Shaping a minibinder for a LuxR family regulator

An exposed strand edge poses a double chemical problem: its backbone offers hydrogen bonds that demand precise alignment, while the side chains around it mix oily patches with charges. Such a site lies on this target, a LuxR family transcriptional regulator from Rhodobacterales.

Target sequence: MIGNNSEESLQQILDNICAQFNLDYAAYAGVNTIDNSIHGVVNYPDAWKEHYVEQGFQDIDPTLAMAAKSVGVVDWTRLQKINGFRKVFCDASEFGIGSTGMTIPVRGPYGDRGMFSVVRSCSEAEWASLRKEIASGLQTHATLFHDRLMRNGRTMSAMRQPALSDREKEILQWIAAGKSQPDVGIILNISTRTVEVHLRSAREKLGALTTPQAVARAIGMGMIYPI

Starting minibinder, 88 residues long: MSEFENDPNAVYLDVDDDGRVSFPNEEVLFSEDMSRGSQKFLEGFLLFGLSMLEEALLRGVRNEEVRREIRESIRRARENLREEFRRH

This is the structural model for those sequences.
Amino acid sequence: MIGNNSEESLQQILDNICAQFNLDYAAYAGVNTIDNSIHGVVNYPDAWKEHYVEQGFQDIDPTLAMAAKSVGVVDWTRLQKINGFRKVFCDASEFGIGSTGMTIPVRGPYGDRGMFSVVRSCSEAEWASLRKEIASGLQTHATLFHDRLMRNGRTMSAMRQPALSDREKEILQWIAAGKSQPDVGIILNISTRTVEVHLRSAREKLGALTTPQAVARAIGMGMIYPI
Amino acid sequence: MSEFENDPNAVYLDVDDDGRVSFPNEEVLFSEDMSRGSQKFLEGFLLFGLSMLEEALLRGVRNEEVRREIRESIRRARENLREEFRRH
Repeated sequence: MIGNNSEESLQQILDNICAQFNLDYAAYAGVNTIDNSIHGVVNYPDAWKEHYVEQGFQDIDPTLAMAAKSVGVVDWTRLQKINGFRKVFCDASEFGIGSTGMTIPVRGPYGDRGMFSVVRSCSEAEWASLRKEIASGLQTHATLFHDRLMRNGRTMSAMRQPALSDREKEILQWIAAGKSQPDVGIILNISTRTVEVHLRSAREKLGALTTPQAVARAIGMGMIYPI
Repeated sequence: MSEFENDPNAVYLDVDDDGRVSFPNEEVLFSEDMSRGSQKFLEGFLLFGLSMLEEALLRGVRNEEVRREIRESIRRARENLREEFRRH
């Protein structure tokens, strides 16, 4: 468990990871589709954070965009020819922020997702060597960090909701695939009214106000398959 | 709430199904000492987080009406988020 002491701050946990792996800074962003929550923490200097947003760098920084599309680690050395990268990290050096690092995408079991970025001011040759030494261990830490953040009290409460019946799952699965309620009725040889009754029950169990919300939560909680 | 709800260095935003936003640790995040630059960073970070959330919610959903409702909910969340930061 990342930091087994509940009094340890998220920034302190990031600082400890950086110390353990000889890194300068780290940042995390994550989202939980069960409760629609957004989480994040960075240990960058305040002056850099302020400059970063003043320049609009969040709109052009490819380390964010590439991680969203990647299954594996995104090594920043592969991004250095991108104009957005050059613009962001040219300025970063004035704040003591290096341009060698990596972003680790993390995916949880309920549709939750995160990304964990790290940076070290060093040569590309030094980075290549360090990355080989730390990548596996850092991936483990990033996964555990994400998992710990996703286990908030509202997520745990949602997981204790009554389980969907087999018929409720079946109906939501057809709706997710694009079928209308009357079509589901035809497929399952039941009335449209019966489909509506099951959908209402599923919405109540999932805490959802609408059928789209129920579908999204059922997918996120692993109760039905993504299409 | 999470064990980190009161951490001033943690960013935490809730979005309801209608796109309303709330900050469980609002008092910590928007203390009198927060600089304008720090508020802008938090806003930028959360707007990025909303984009991540939208992609995650759309994953595996083929129903166009459901997809449209998700996009509209996130669009409303972006507007509400910007309004929250204008008020602070």

The binder lays its first strand along target residues 36 to 40 and rests its second helix on the neighboring sheet. Each design below edits the running best, initially this starting sequence, and is compared with it. All structures and effects on binding are computed predictions, not measurements.

The first design is N9Q+F41D. The binder's loop residue N9 hydrogen bonds to target Q11, and F41, on the second helix, lies against target V42, K49 and V53. Predicted binding is far weaker, and the edits are dropped. The variant has no reliable placement, so its contacts are unknown. Putting a charge in place of a ring among valines is the likelier cause, although the two edits cannot be separated.

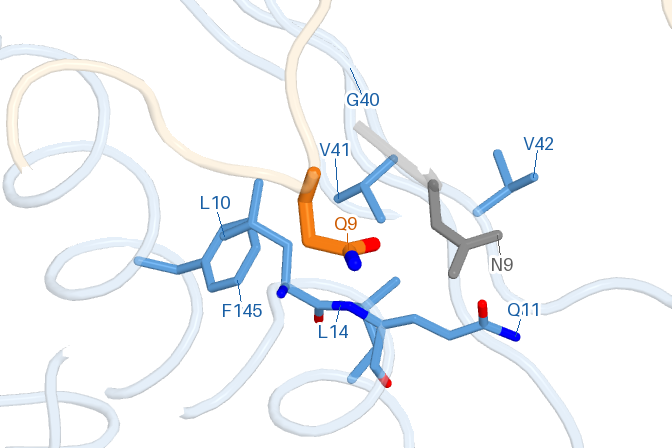
N9Q near target Q11 and V42, with the variant overlaid on the earlier pose, the old side chain gray, the new one orange and target residues blue. Throughout, dashed lines are the polar contacts of just the one model drawn; only those that persist from model to model count as bonds in the text.

Next comes F45L+R59M. Helix residue F45 covers target A29, H39 and G40, while R59, in the following loop, grazes target I219. Computed binding is about unchanged, so the start remains the running best. L45 keeps the contact with G40, and M59 brushes target R113. Binder F48 now reaches A29, perhaps compensating for the smaller leucine.

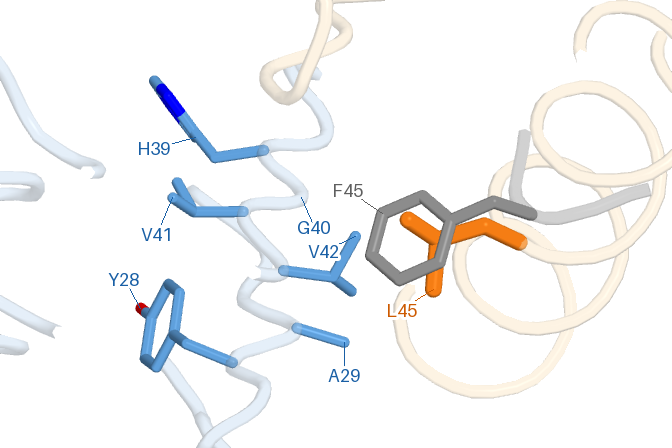
F45L beside target A29, H39 and G40.

A10I+L53F enlarges two side chains. Strand residue A10 lightly touches target L10 and G40, and helix residue L53 nestles among target V31, T33 and N36. Computed binding goes down. I10 meets target H39 and F53 keeps leucine's neighbors, but binder E3 loses its salt bridge to target R148. The extra bulk may disturb the fit elsewhere.

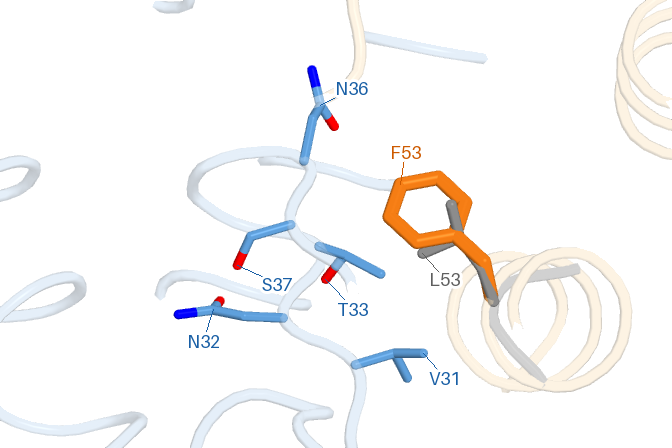
L53F among target V31, T33 and N36.

R59D+N63H alters the loop after the second helix, where R59 skims target I219 and N63 rests against target G178. Predicted binding is stronger, and this becomes the running best. D59 forms a salt bridge with target R113, while H63 stays against G178. Turning a positive charge negative near an arginine is a plausible explanation, though histidine may contribute too.

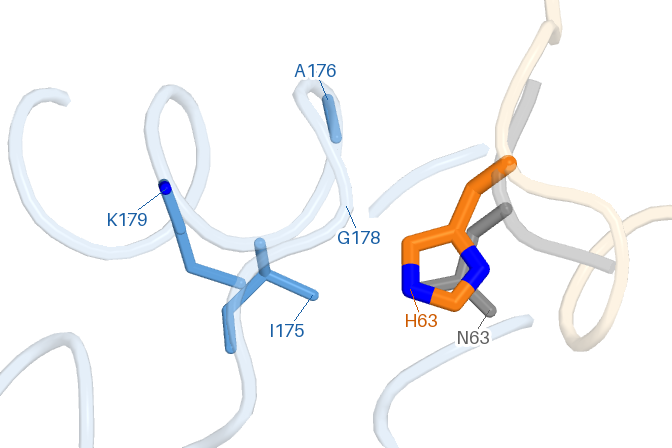
N63H near target I175, A176 and G178.

L53K+E55W changes the helix itself. L53 sits against target V31, T33 and N36, whereas E55 hardly reaches target A68 and R113. Computed binding falls sharply. K53 hydrogen bonds to N36, W55 spreads across target A68, R107, R113, G114 and M115, and the binder shifts, losing hydrogen bonds to target L10 and Q11. The new contacts apparently cannot repay a charge beside valine, the displacement, or both.

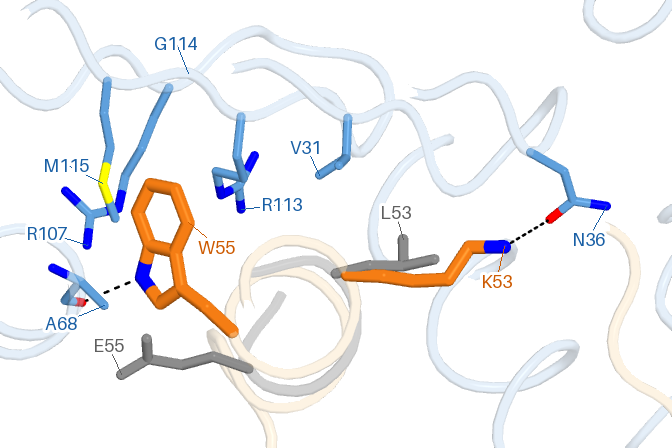
L53K+E55W with target V31, N36, A68, R113 and M115.

In F4V+D7L, both edits fall in the binder's opening loop. F4 contacts target L10 and R148, and D7 hydrogen bonds to the backbone of that same leucine. The result is weaker predicted binding. Neither replacement holds a steady contact, and the strand pairing rearranges as the binder moves, suggesting that this loop helps set the alignment.

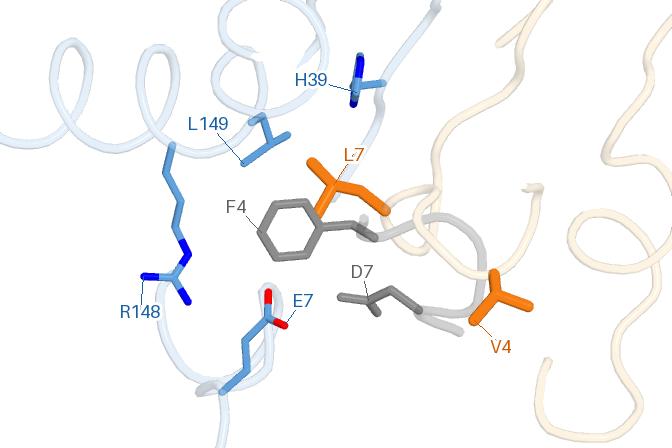
F4V+D7L near target H39, R148 and L149, with the old binder overlaid on the new pose.

F4Y+L53D adds a hydroxyl to the ring touching target L10 and R148, and puts an acid in place of the leucine against target V31, T33 and N36. Predicted binding is much weaker. Y4 finds no stable partner, D53 only grazes V31 and T33, and binder V15 loses its backbone pairing with N36. A short, charged side chain probably makes a poor cover for this patch, though tyrosine may share the blame.

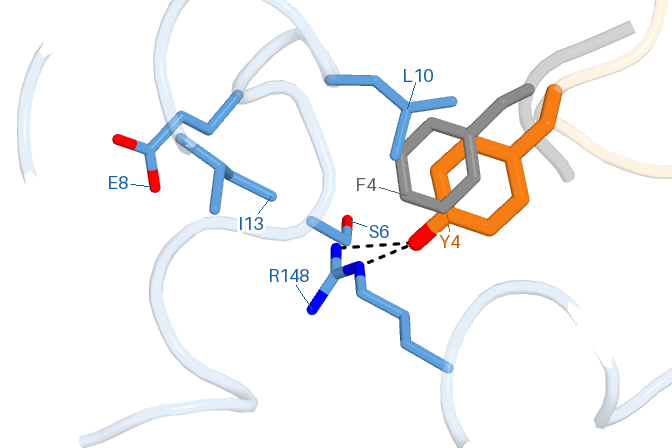
F4Y near target L10, I13 and R148.

With D7Y+F41P, the residues replaced are the aspartate bonded to the target's L10 backbone and the ring against target V42, K49 and Y52. Computed binding drops steeply. In a shifted pose, Y7 hydrogen bonds to the backbone of target R148 and N152, while P41 touches target K49 and E50. Proline both removes the ring and tends to distort helices, which could explain much of the loss.

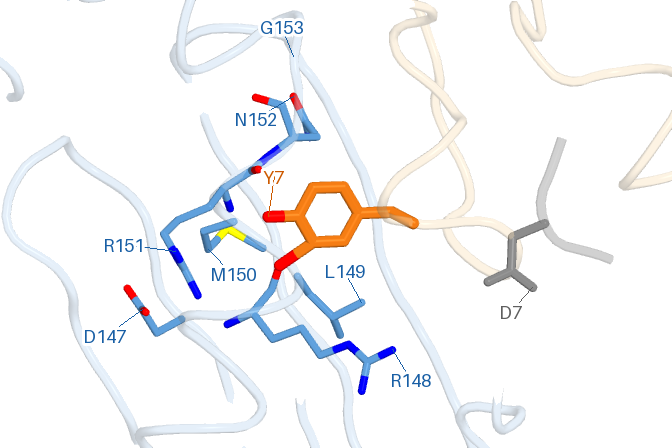
D7Y near target R148, L149 and N152, with the old binder overlaid on the new pose.

L53H+R62P pairs another replacement for the leucine at target V31, T33 and N36 with an edit to a loop arginine that leans on target I227. Predicted binding weakens. H53 retains those neighbors, adds target I38 and hydrogen bonds to N36, while P62 makes only glancing contact. The cost could lie in the lost loop contact or in histidine's polarity.

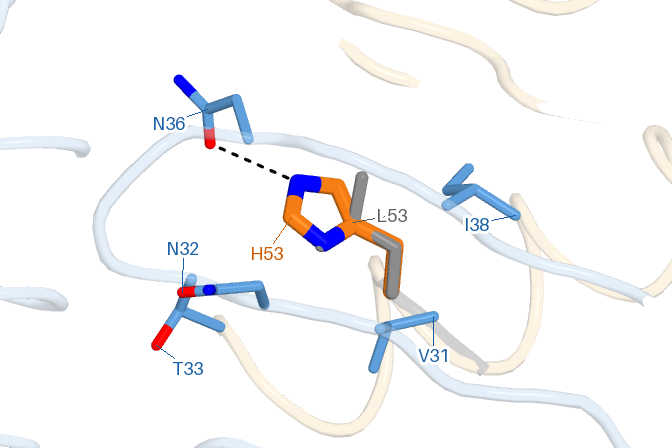
L53H among target V31, T33, N36 and I38.

D14N+A56R edits a strand aspartate that forms a salt bridge with target R154 and a helix alanine that touches target R113. Computed binding goes down a long way. N14 loses the bridge. R56 hydrogen bonds to the backbone of target G111 but brings its positive charge close to R113, so repulsion and crowding are reasonable suspects.

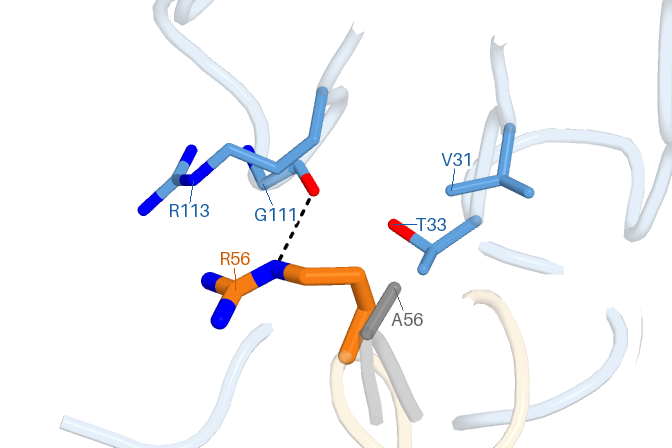
A56R beside target G111 and R113.

In D7S+L57K, the original aspartate bonds to the target's L10 backbone, and the leucine, late in the second helix, touches target T33. Predicted binding holds about level, and the edits are not kept. S7 only brushes target Q11, but binder E5 takes over the bond to L10, which may cushion the change. K57 keeps the T33 contact and hydrogen bonds to target N36.

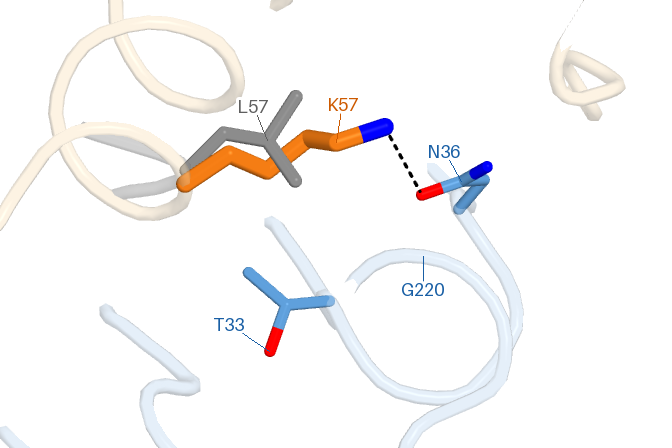
L57K near target T33 and N36.

D14I+S38V puts branched, nonpolar side chains in place of the aspartate paired with target R154 and a helix serine that skims target D46 and E50. Computed binding goes up, giving a new running best. V38 sits more fully against D46 and E50, plausibly using their carbon portions, while I14 makes little contact. The R154 salt bridge thus looks dispensable, which points toward A56R as the larger problem in D14N+A56R.

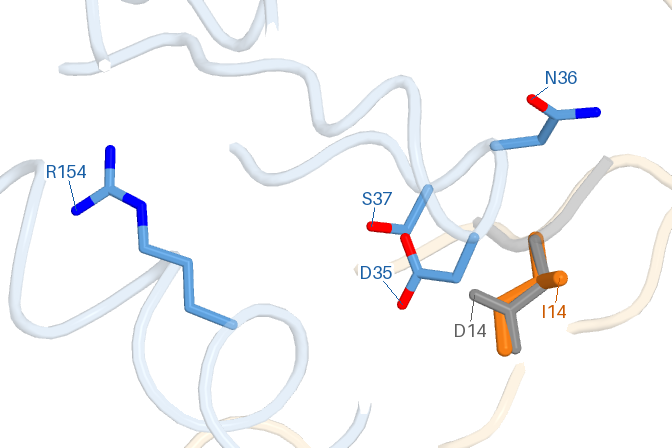
D14I with target D35, N36, S37 and R154.

L42F+E55L changes two helix residues: L42 has no steady target partner, and E55 lightly touches target A68, K69 and R113. Predicted binding strengthens, and both edits are carried forward. Binder F42 reaches target V42, and binder L46 gains contact with target I38, while L55 stays marginal. Broader nonpolar coverage of the sheet may be the reason, but neither edit is tested alone.

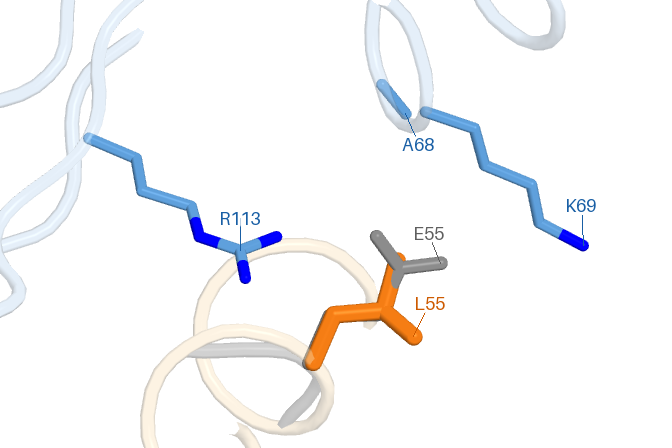
E55L near target A68, K69 and R113.

V15D+L55P replaces a strand valine whose backbone bonds to target N36, along with the helix leucine grazing target A68 and R113. This design has far weaker predicted binding. D15 loses the hydrogen bonds to N36, and P55 scarcely meets R113. Aspartate is a poor strand former and proline strains helices, so both structural elements may suffer.

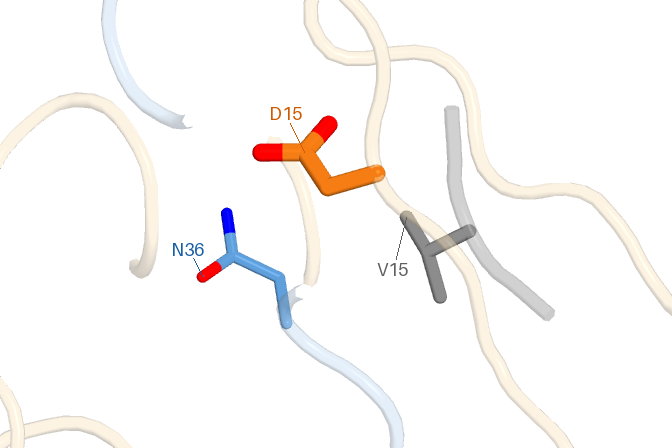
V15D beside target N36.

F48I+A56L trims one helix side chain and enlarges another. F48 lies against target L64 and M115, and A56 against target R113. Computed binding declines. I48 makes only faint contact, and although L56 adds target V31 and T33, binder M52 and L53 lose touch with target A29 and I38, respectively. Isoleucine probably lacks the ring's reach, and leucine may crowd its neighbors.

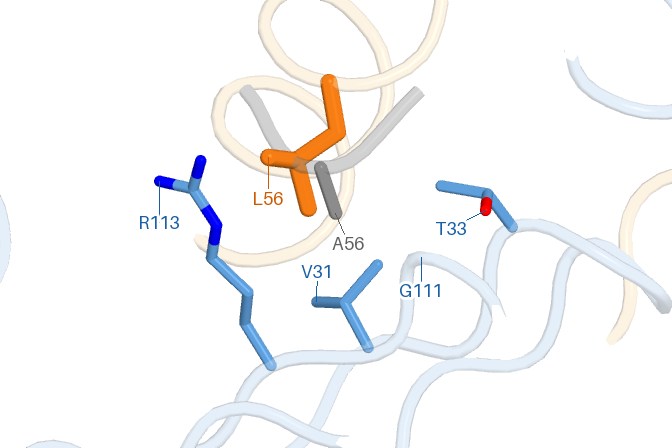
A56L among target V31, T33 and R113.

The best design overall carries D14I+S38V+L42F+E55L+R59D+N63H. Its predicted binding is far stronger than the start's, and its interface is modelled with confidence.

Final sequence: MSEFENDPNAVYLIVDDDGRVSFPNEEVLFSEDMSRGVQKFFEGFLLFGLSMLELALLDGVRHEEVRREIRESIRRARENLREEFRRH

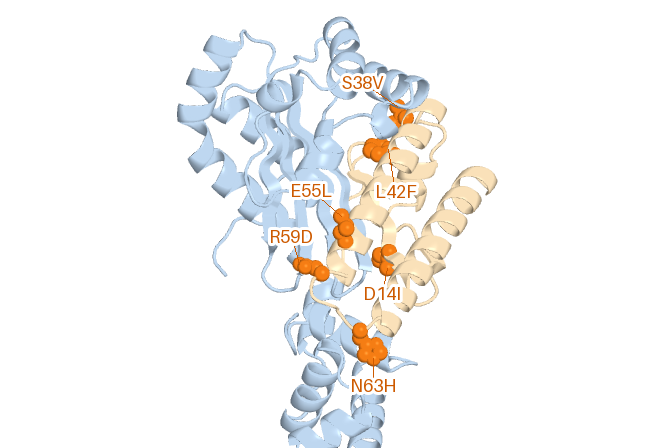
The final complex, with the target pale blue, the binder pale orange and side chains that differ from the start as orange spheres.

The predictions favor a binder whose strand pairs through the backbones of V11, L13 and V15 with target G40, I38 and N36, beside a helix with a broad nonpolar face. That face does best with aromatic rings at 41 and 48, against target V42 and V53 and target L64 and M115 respectively, and with leucine at 53 near target V31. Position 45 appears to accept leucine as well as phenylalanine. Valine at 38 and phenylalanine at 42 extend the contact, and near target R113 the favored arrangement is a small residue at 56 and an acid at 59.

Because the edits come in pairs, each preference is an inference. With that caution, the predictions argue against charge at binder positions 15, 41 and 53, rings at 53, bulk or positive charge at 56, and proline within the second helix. They favor keeping the strand aligned and the helix seated over adding contacts that displace either.